Client: The target is a RinA family phage transcriptional regulator from Lactobacillales.

Target sequence: MADNIDHLLTDYFTGKLDVDIKMRKLELSYHSNDDENIGGGRMQNNVVRGAEITMQKLDDDYMLMRLTYIKEVIGMMFDTQTETVQKIIQERYGRKKSWLAVSMIVHIDERSARERRDEFKALIKSPLEAV

Starting antibody Fv: VH: QVQLVQSGAEVKKPGSSVKVSCKASGYTFTNYTVSWVRQAPGQGLEYLGIILPIFGIVNYNEKFKGRVTITADKSTSTAYMELSSLRSEDTAVYYCAREELAFGADPESSNVWGQGTMVTVSS VL: DVVMTQSPLSLPVTLGQPASISCRSSQSLRKFGEDDQLYWFQQRPGQSPRRLIYKVSNRDSGVPDRFSGSGSGTDFTLKISRVEAEDVGVYYCMQSVKRPGTFGQGTKLEIK

A model of the two together, with the target as the first chain:
């Protein structure tokens, strides 16, 4: 059964979360520069000033904070896990392997592999649901 | 301004423990990871671990797992590193560092190191 | 475990000349669609380390543009286009694919 935590794990391990973070940073850069360009042009005539404004906008943006928070929680908790659990999670979410394929890769039966995955989900559930 | 201030130098006997503090100021302490790094005399840099203070999540260097404890006190914006069962080869300067941003801003503005704490382990 | 290997370990350079430091990792530093997790640090004599470059090629604030980083995968390079007296110190590469990170052995840069 897929839930919001499964969606976040998929985004993390496929690289989509990183793309979303980069896209949000780019969006904030354009809005900041548009606000300063009187006359309607898209000319970026103050690269140094644009960088300063971008850094301030990034610091204040709730969506960027949420995306980076999710990234750090998953990454830090994942790094505490055994190599076997890490492999289960990477293959399941990053490579989207079936439970049969995961079980063959890690040499653990499907039920036990799912149980270890569920234990990991339980560790990150409370922090991730706070956002 | 962003600052990390560490506790003073310590001289310890083998088998004892040391606890080094790292007081943060000038930023939102819970938004950044804090690392502990050591440097033995004439040697390179070696991580002991990294903490995400908001939840107390710690990743330890396996070399020190079982001997090192890293904690954070959010109310005082202070990180701690305790190393137990000290040996002479633990003689080093111990640094804390704010490295990667846990939330929000670009990491380019976030790397700050403490002044270092000399820990000497001698009989 | 990720092993970081630097070369050279000792780098005497004439003032004003370029310098180049190589860093090789035992495995790819790419992490799930992220930029490669390779960082460069400088430690001047008697000082704490400071980060110069993050994620391969991005200079930290206040780092002179004579410093540049490049590379990908397992092979990375730090270049100083014209060495100045203040550049004396030890340079470390560091990976953060697996945290806590791993430093290289260090490269001691000296003016000859």
């Amino acid at each position: 059964m897929a839930d919001n935590i499964d969606h976040l794990l998929t985004d993390y391990f496929t690289g989509k979360l990183d793309v979303d973070i980069k896209m949000r940073k780019l969006e904030l850069s354009y809005h900041s520069n548009d606000d300063e360009n009187i006359g309607g042009g898209r000319m970026q005539n103050n690269v140094v000033r644009g960088a300063e404004i971008t850094m301030q906008k990034l610091d204040d943006d709730y969506m960027l904070m949420r995306l980076t928070y999710i990234k750090e929680v998953i990454g830090m908790m994942f790094d505490t896990q055994t190599e076997t659990v890490q492999k289960i999670i990477q293959e399941r979410y990053g490579r989207k392997k079936s439970w049969l394929a995961v079980s063959m890769i890690v040499h653990i039966d499907e039920r036990s592999a799912r149980e270890r995955r569920d234990e990991f989900k339980a560790l990150i559930k409370s922090p991730l649901e706070a956002v | 301004q962003v600052q990390l201030v560490q506790s003073g130098a310590e001289v310890k006997k083998p088998g004892s423990s040391v606890k080094v503090s790292c007081k943060a100021s000038g930023y939102t302490f819970t938004n950044y990871t804090v690392s502990w790094v050591r440097q033995a005399p004439g040697q390179g840099l070696e991580y002991l671990g990294i903490i995400l203070p908001i939840f107390g999540i710690v990743n330890y260097n396996e070399k020190f797992k079982g001997r090192v404890t890293i904690t954070a006190d959010k109310s005082t914006s202070t990180a701690y590193m305790e190393l137990s069962s000290l040996r002479s080869e633990d003689t080093a300067v111990y640094y804390c560092a704010r490295e990667e941003l846990a939330f929000g801003a670009d990491p380019e503005s976030s790397n700050v190191w403490g002044q270092g704490t000399m820990v000497t382990v001698s009989s | 475990d990720v092993v970081m290997t630097q070369s050279p370990l000792s780098l005497p350079v004439t003032l004003g000349q370029p310098a180049s430091i190589s860093c090789r990792s035992s495995q790819s530093l790419r992490k799930f669609g992220e930029d490669d997790q390779l960082y460069w640090f400088q430690q001047r004599p008697g000082q704490s380390p400071r980060r110069l470059i993050y994620k391969v090629s991005n200079r930290d604030s206040g780092v002179p543009d004579r410093f540049s980083g490049s590379g990908s995968g397992t092979d990375f390079t730090l270049k100083i286009s014209r060495v100045e007296a203040e550049d004396v110190g030890v340079y470390y590469c560091m990976q953060s694919v697996k945290r806590p990170g791993t430093f290289g052995q260090g490269t001691k840069l000296e003016i000859k």

Consultant: Every structure and binding outcome here, however plausible, is computed rather than measured.

Client: Numbering each chain sequentially, the first step is light-chain E34K. Glu34 in CDR-L1 forms a salt bridge with the target's Lys71 but also lies against its like-charged Asp18.

Consultant: Predicted binding is weaker, and no reliable pose emerges. The salt bridge probably matters more than the repulsion, and lysine would face another positive charge. The start remains the current lead.

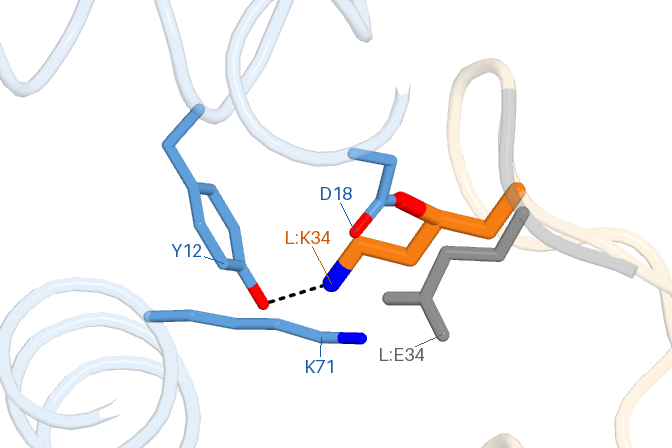
Light-chain E34K, with the old side chain gray, the new one orange, and target Tyr12, Asp18 and Lys71 blue. Dashes in these pictures mark polar contacts in a single prediction; the text counts only contacts that most of the models share.

Client: What about heavy-chain F103Y? Phe103 in CDR-H3 rests against target Tyr69.

Consultant: Computed binding is about level, so Phe103 stays. Tyrosine meets the same residue, and its hydroxyl appears to add nothing.

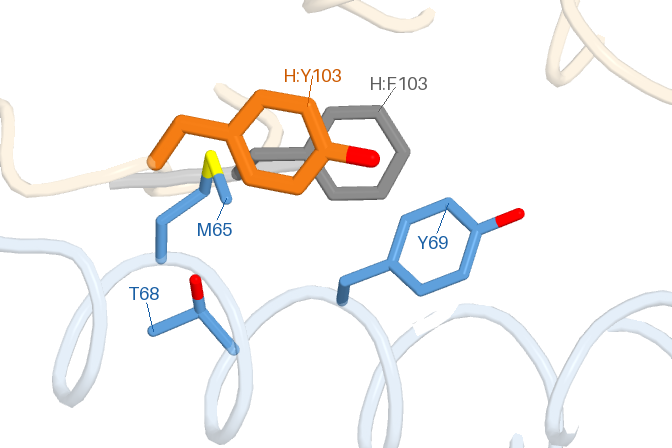
Heavy-chain F103Y beside target Met65, Thr68 and Tyr69.

Client: And heavy-chain L52S, where the CDR-H2 leucine contacts target Met76?

Consultant: It is predicted to bind more weakly and is dropped. The pose is uncertain, but a small polar serine would likely cover methionine poorly.

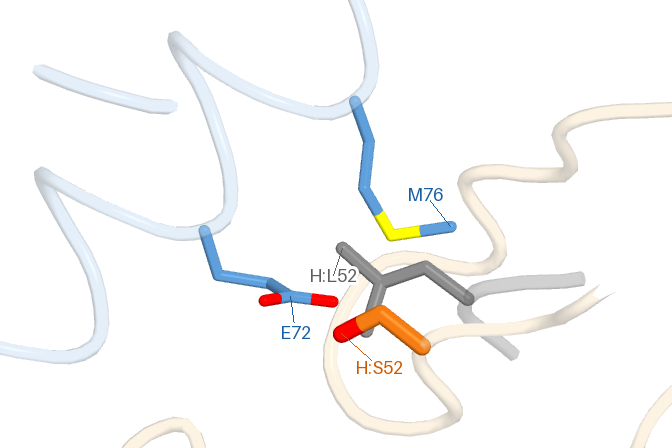
Heavy-chain L52S with target Glu72 and Met76.

Client: In the same loop, heavy-chain Ile57 touches target Met76 and Met77. How does I57L fare?

Consultant: It is a poorer predicted binder, so Ile57 stays. There is no dependable structure to inspect, but since both residues are hydrophobic and equally large, shape may matter here.

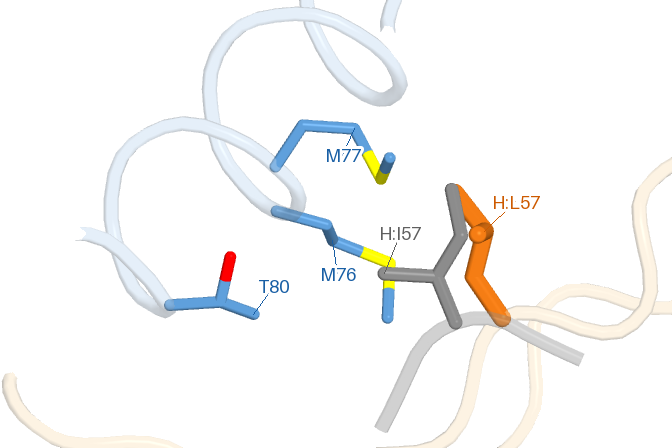
Heavy-chain I57L near target Met76, Met77 and Thr80.

Client: Next is heavy-chain A105K. This CDR-H3 alanine only grazes target Leu58 and Asp59.

Consultant: Predicted binding is essentially unchanged, and the change is not kept. Lysine reaches Asp59 without forming a salt bridge, which may be why it gains nothing.

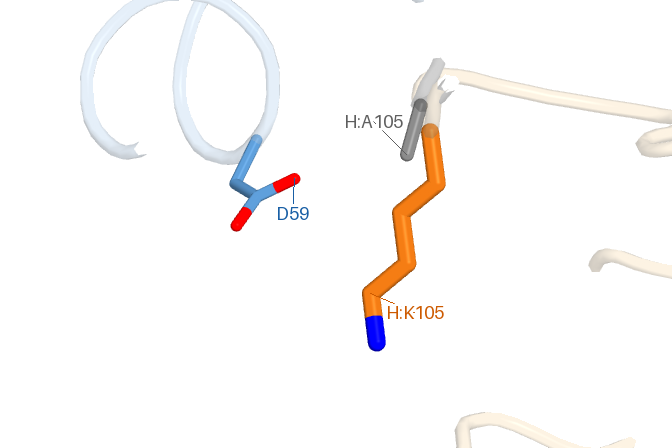
Heavy-chain A105K with target Asp59.

Client: What of heavy-chain G104L next door? The glycine's backbone hydrogen-bonds to target Thr68.

Consultant: It is predicted to bind far more tightly and becomes the current lead. Leucine lies against Thr68, and the interface shifts. Heavy-chain Asn31 and the backbone of Thr30 hydrogen-bond to target Tyr69, which heavy-chain Phe103 leaves, while light-chain Arg99 loses its salt bridge to target Asp79. Added hydrophobic contact and the new seating plausibly outweigh the losses.

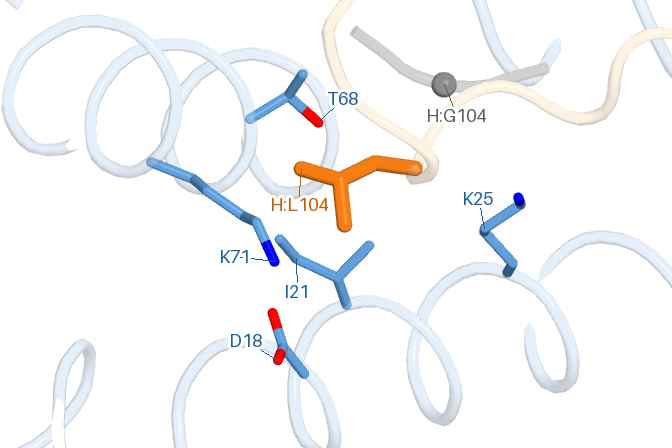
Heavy-chain G104L, the old binder laid onto the new pose, with target Asp18, Ile21, Lys25, Thr68 and Lys71.

Client: Now heavy-chain F103I and L104F together. In the current lead, Phe103 touches target Asp18 and Lys71, and Leu104 touches Thr68.

Consultant: Computed binding goes down, so neither is kept. Ile103 meets target Ile21, Thr68 and Lys71 and bonds to Lys25 through its backbone, while Phe104 meets Lys25, Leu64 and Thr68. Elsewhere, heavy-chain Phe55 loses target Tyr69. The pair may disturb the fit, but neither change can be blamed alone.

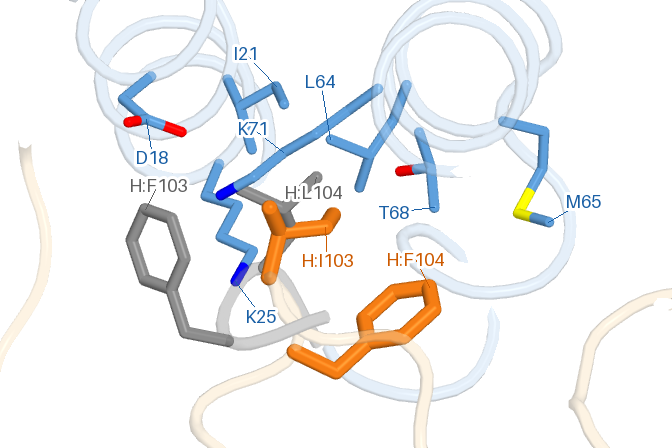
Heavy-chain F103I and L104F among target Asp18, Ile21, Lys25, Leu64, Thr68 and Lys71.

Client: How about heavy-chain V58Y? This CDR-H2 valine hardly reaches target Met76.

Consultant: The change is predicted to destabilize the complex greatly and is discarded. With no trustworthy pose, the contacts don't explain it. The bulky ring might distort the loop.

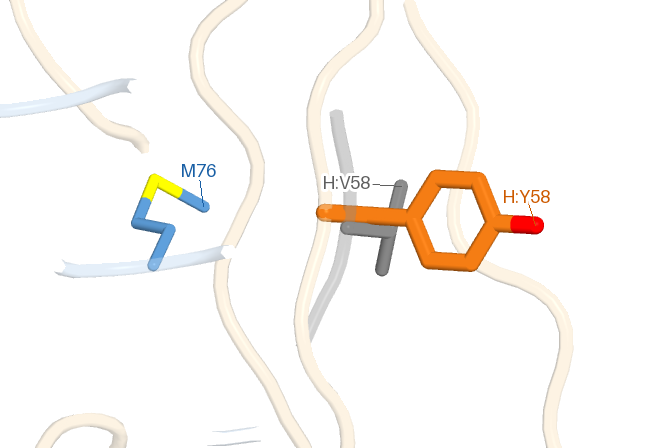
Heavy-chain V58Y near target Met76.

Client: Back at heavy-chain Leu52, still against target Met76, what does L52V do?

Consultant: Predicted binding is much weaker, and the pose is unresolved. Leucine stays. Valine and serine are both shorter, suggesting that this position needs reach as well as hydrophobicity.

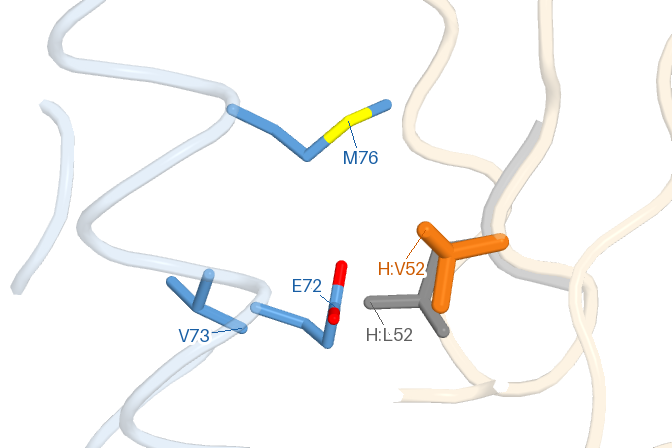
Heavy-chain L52V with target Glu72, Val73 and Met76.

Client: The next step pairs heavy-chain F103A with light-chain G33K. Phe103 lies against target Asp18 and Lys71, while Gly33 in CDR-L1 has no steady contact.

Consultant: This is a better predicted binder and becomes the current lead. Ala103 touches target Ile21 and makes a backbone hydrogen bond to Lys25, and Lys33 reaches target Thr14. Removing the ring may let CDR-H3 settle closer, though either change could supply the gain.

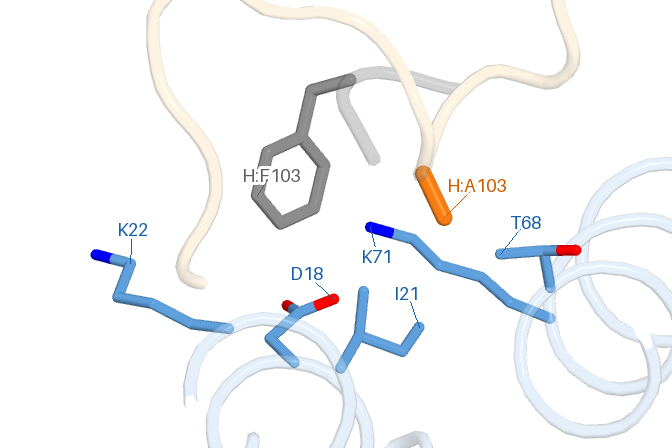
Heavy-chain F103A with target Asp18, Ile21, Lys22, Thr68 and Lys71.

Client: What if heavy-chain L104G brings back the glycine? Leu104 now contacts target Leu64, Met65 and Thr68.

Consultant: Computed binding goes down, so leucine remains. Glycine merely brushes target Lys71, and the neighbouring backbone bond to target Lys25 disappears. Leucine seems both to cover a hydrophobic patch and to steady the loop.

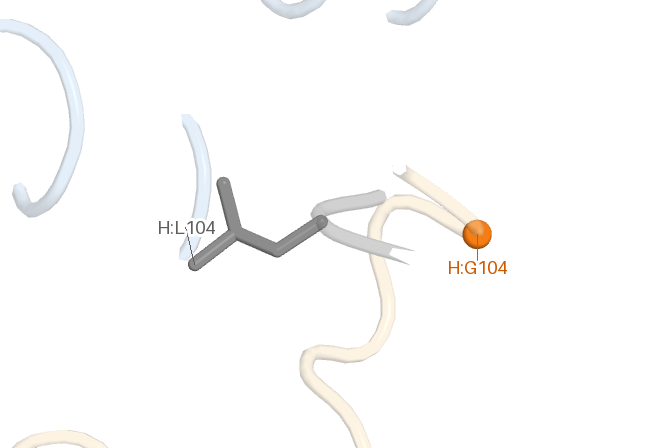
Heavy-chain L104G, with the old binder laid onto the new pose.

Client: And heavy-chain F55W? Phe55 in CDR-H2 sits among target Tyr69, Val73, Pro127, Ala130 and Val131.

Consultant: That variant is predicted to bind far more weakly and is set aside. Tryptophan keeps only Pro127 and Ala130, and heavy-chain Asn31 loses its hydrogen bond to Tyr69. The larger ring probably cannot fit as deeply.

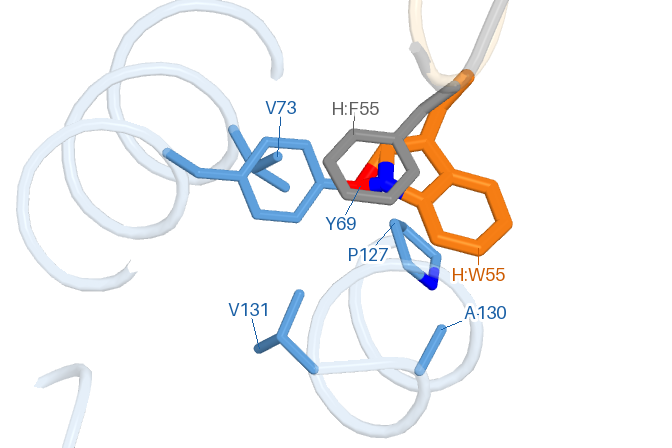
Heavy-chain F55W among target Tyr69, Val73, Pro127, Ala130 and Val131.

Client: Heavy-chain Thr33 in CDR-H1 scarcely touches target Glu72. What happens with T33Y?

Consultant: It is predicted to stabilize the complex and joins the current lead. Tyrosine hydrogen-bonds to Glu72 and lies against both it and target Met76, while heavy-chain Leu52 gives up those contacts. A ring with a polar tip seems suited to an acid beside a methionine.

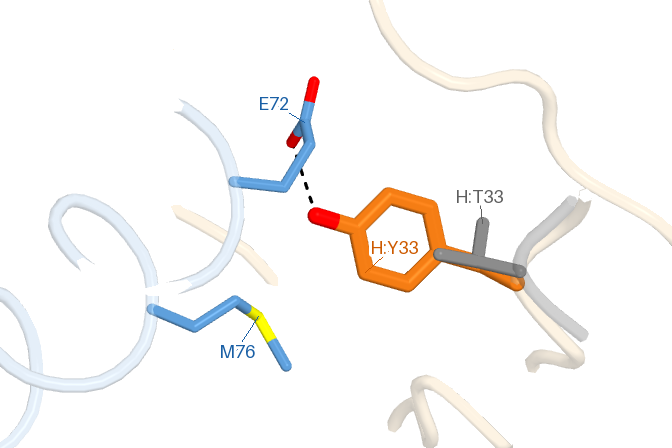
Heavy-chain T33Y with target Glu72 and Met76.

Client: What about heavy-chain F55V? Phe55 now touches target Tyr69, Val73, Ala130 and Val131.

Consultant: Predicted binding holds about steady, and Phe55 stays. Valine touches only target Pro127, so the contacts don't explain the tie. The site apparently tolerates a smaller side chain better than a larger one.

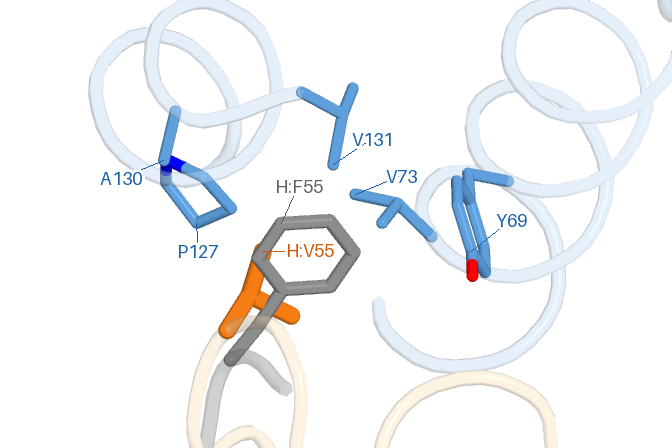
Heavy-chain F55V among target Tyr69, Val73, Pro127, Ala130 and Val131.

Client: Which design ranks highest overall?

Consultant: The one carrying heavy-chain T33Y, F103A and G104L with light-chain G33K. Its predicted binding is far stronger than the start's, and its interface is confidently modelled.

Final sequence: VH: QVQLVQSGAEVKKPGSSVKVSCKASGYTFTNYYVSWVRQAPGQGLEYLGIILPIFGIVNYNEKFKGRVTITADKSTSTAYMELSSLRSEDTAVYYCAREELAALADPESSNVWGQGTMVTVSS VL: DVVMTQSPLSLPVTLGQPASISCRSSQSLRKFKEDDQLYWFQQRPGQSPRRLIYKVSNRDSGVPDRFSGSGSGTDFTLKISRVEAEDVGVYYCMQSVKRPGTFGQGTKLEIK

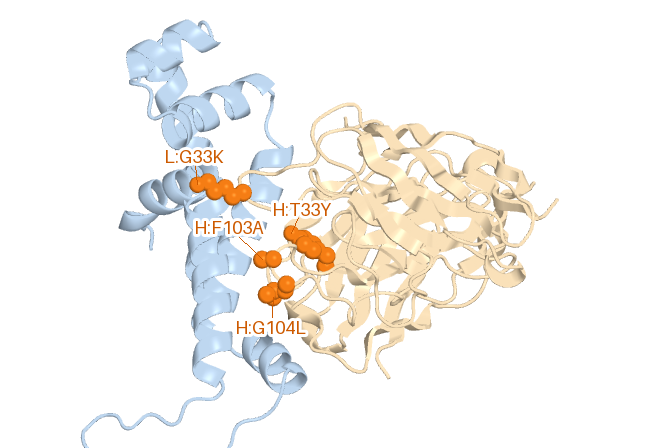
The final complex, with the target pale blue, the binder pale orange and side chains that differ from the start as orange spheres.

Client: So what does this target want from a binder?

Consultant: The predictions favor well-fitted hydrophobic side chains against its helices, with polar partners alongside. On the heavy chain, the clearest cases are leucine at 104, over target Leu64, Met65 and Thr68, and tyrosine at 33, spanning target Glu72 and Met76. Heavy-chain Ile57 covers the target's Met76 and Met77, while heavy-chain position 55 accepts phenylalanine or valine. Heavy-chain Ala103 and light-chain Lys33 are supported only as a pair. Light-chain Lys31, Glu34 and Arg99 supply opposite charges for target Asp79, Lys71 and Glu72, respectively.

The predictions disfavor reversing the charge at light-chain 34. On the heavy chain, they argue against glycine at 104, leucine at 57, tryptophan at 55, tyrosine at 58 and, at least before Tyr33 is present, shortening Leu52.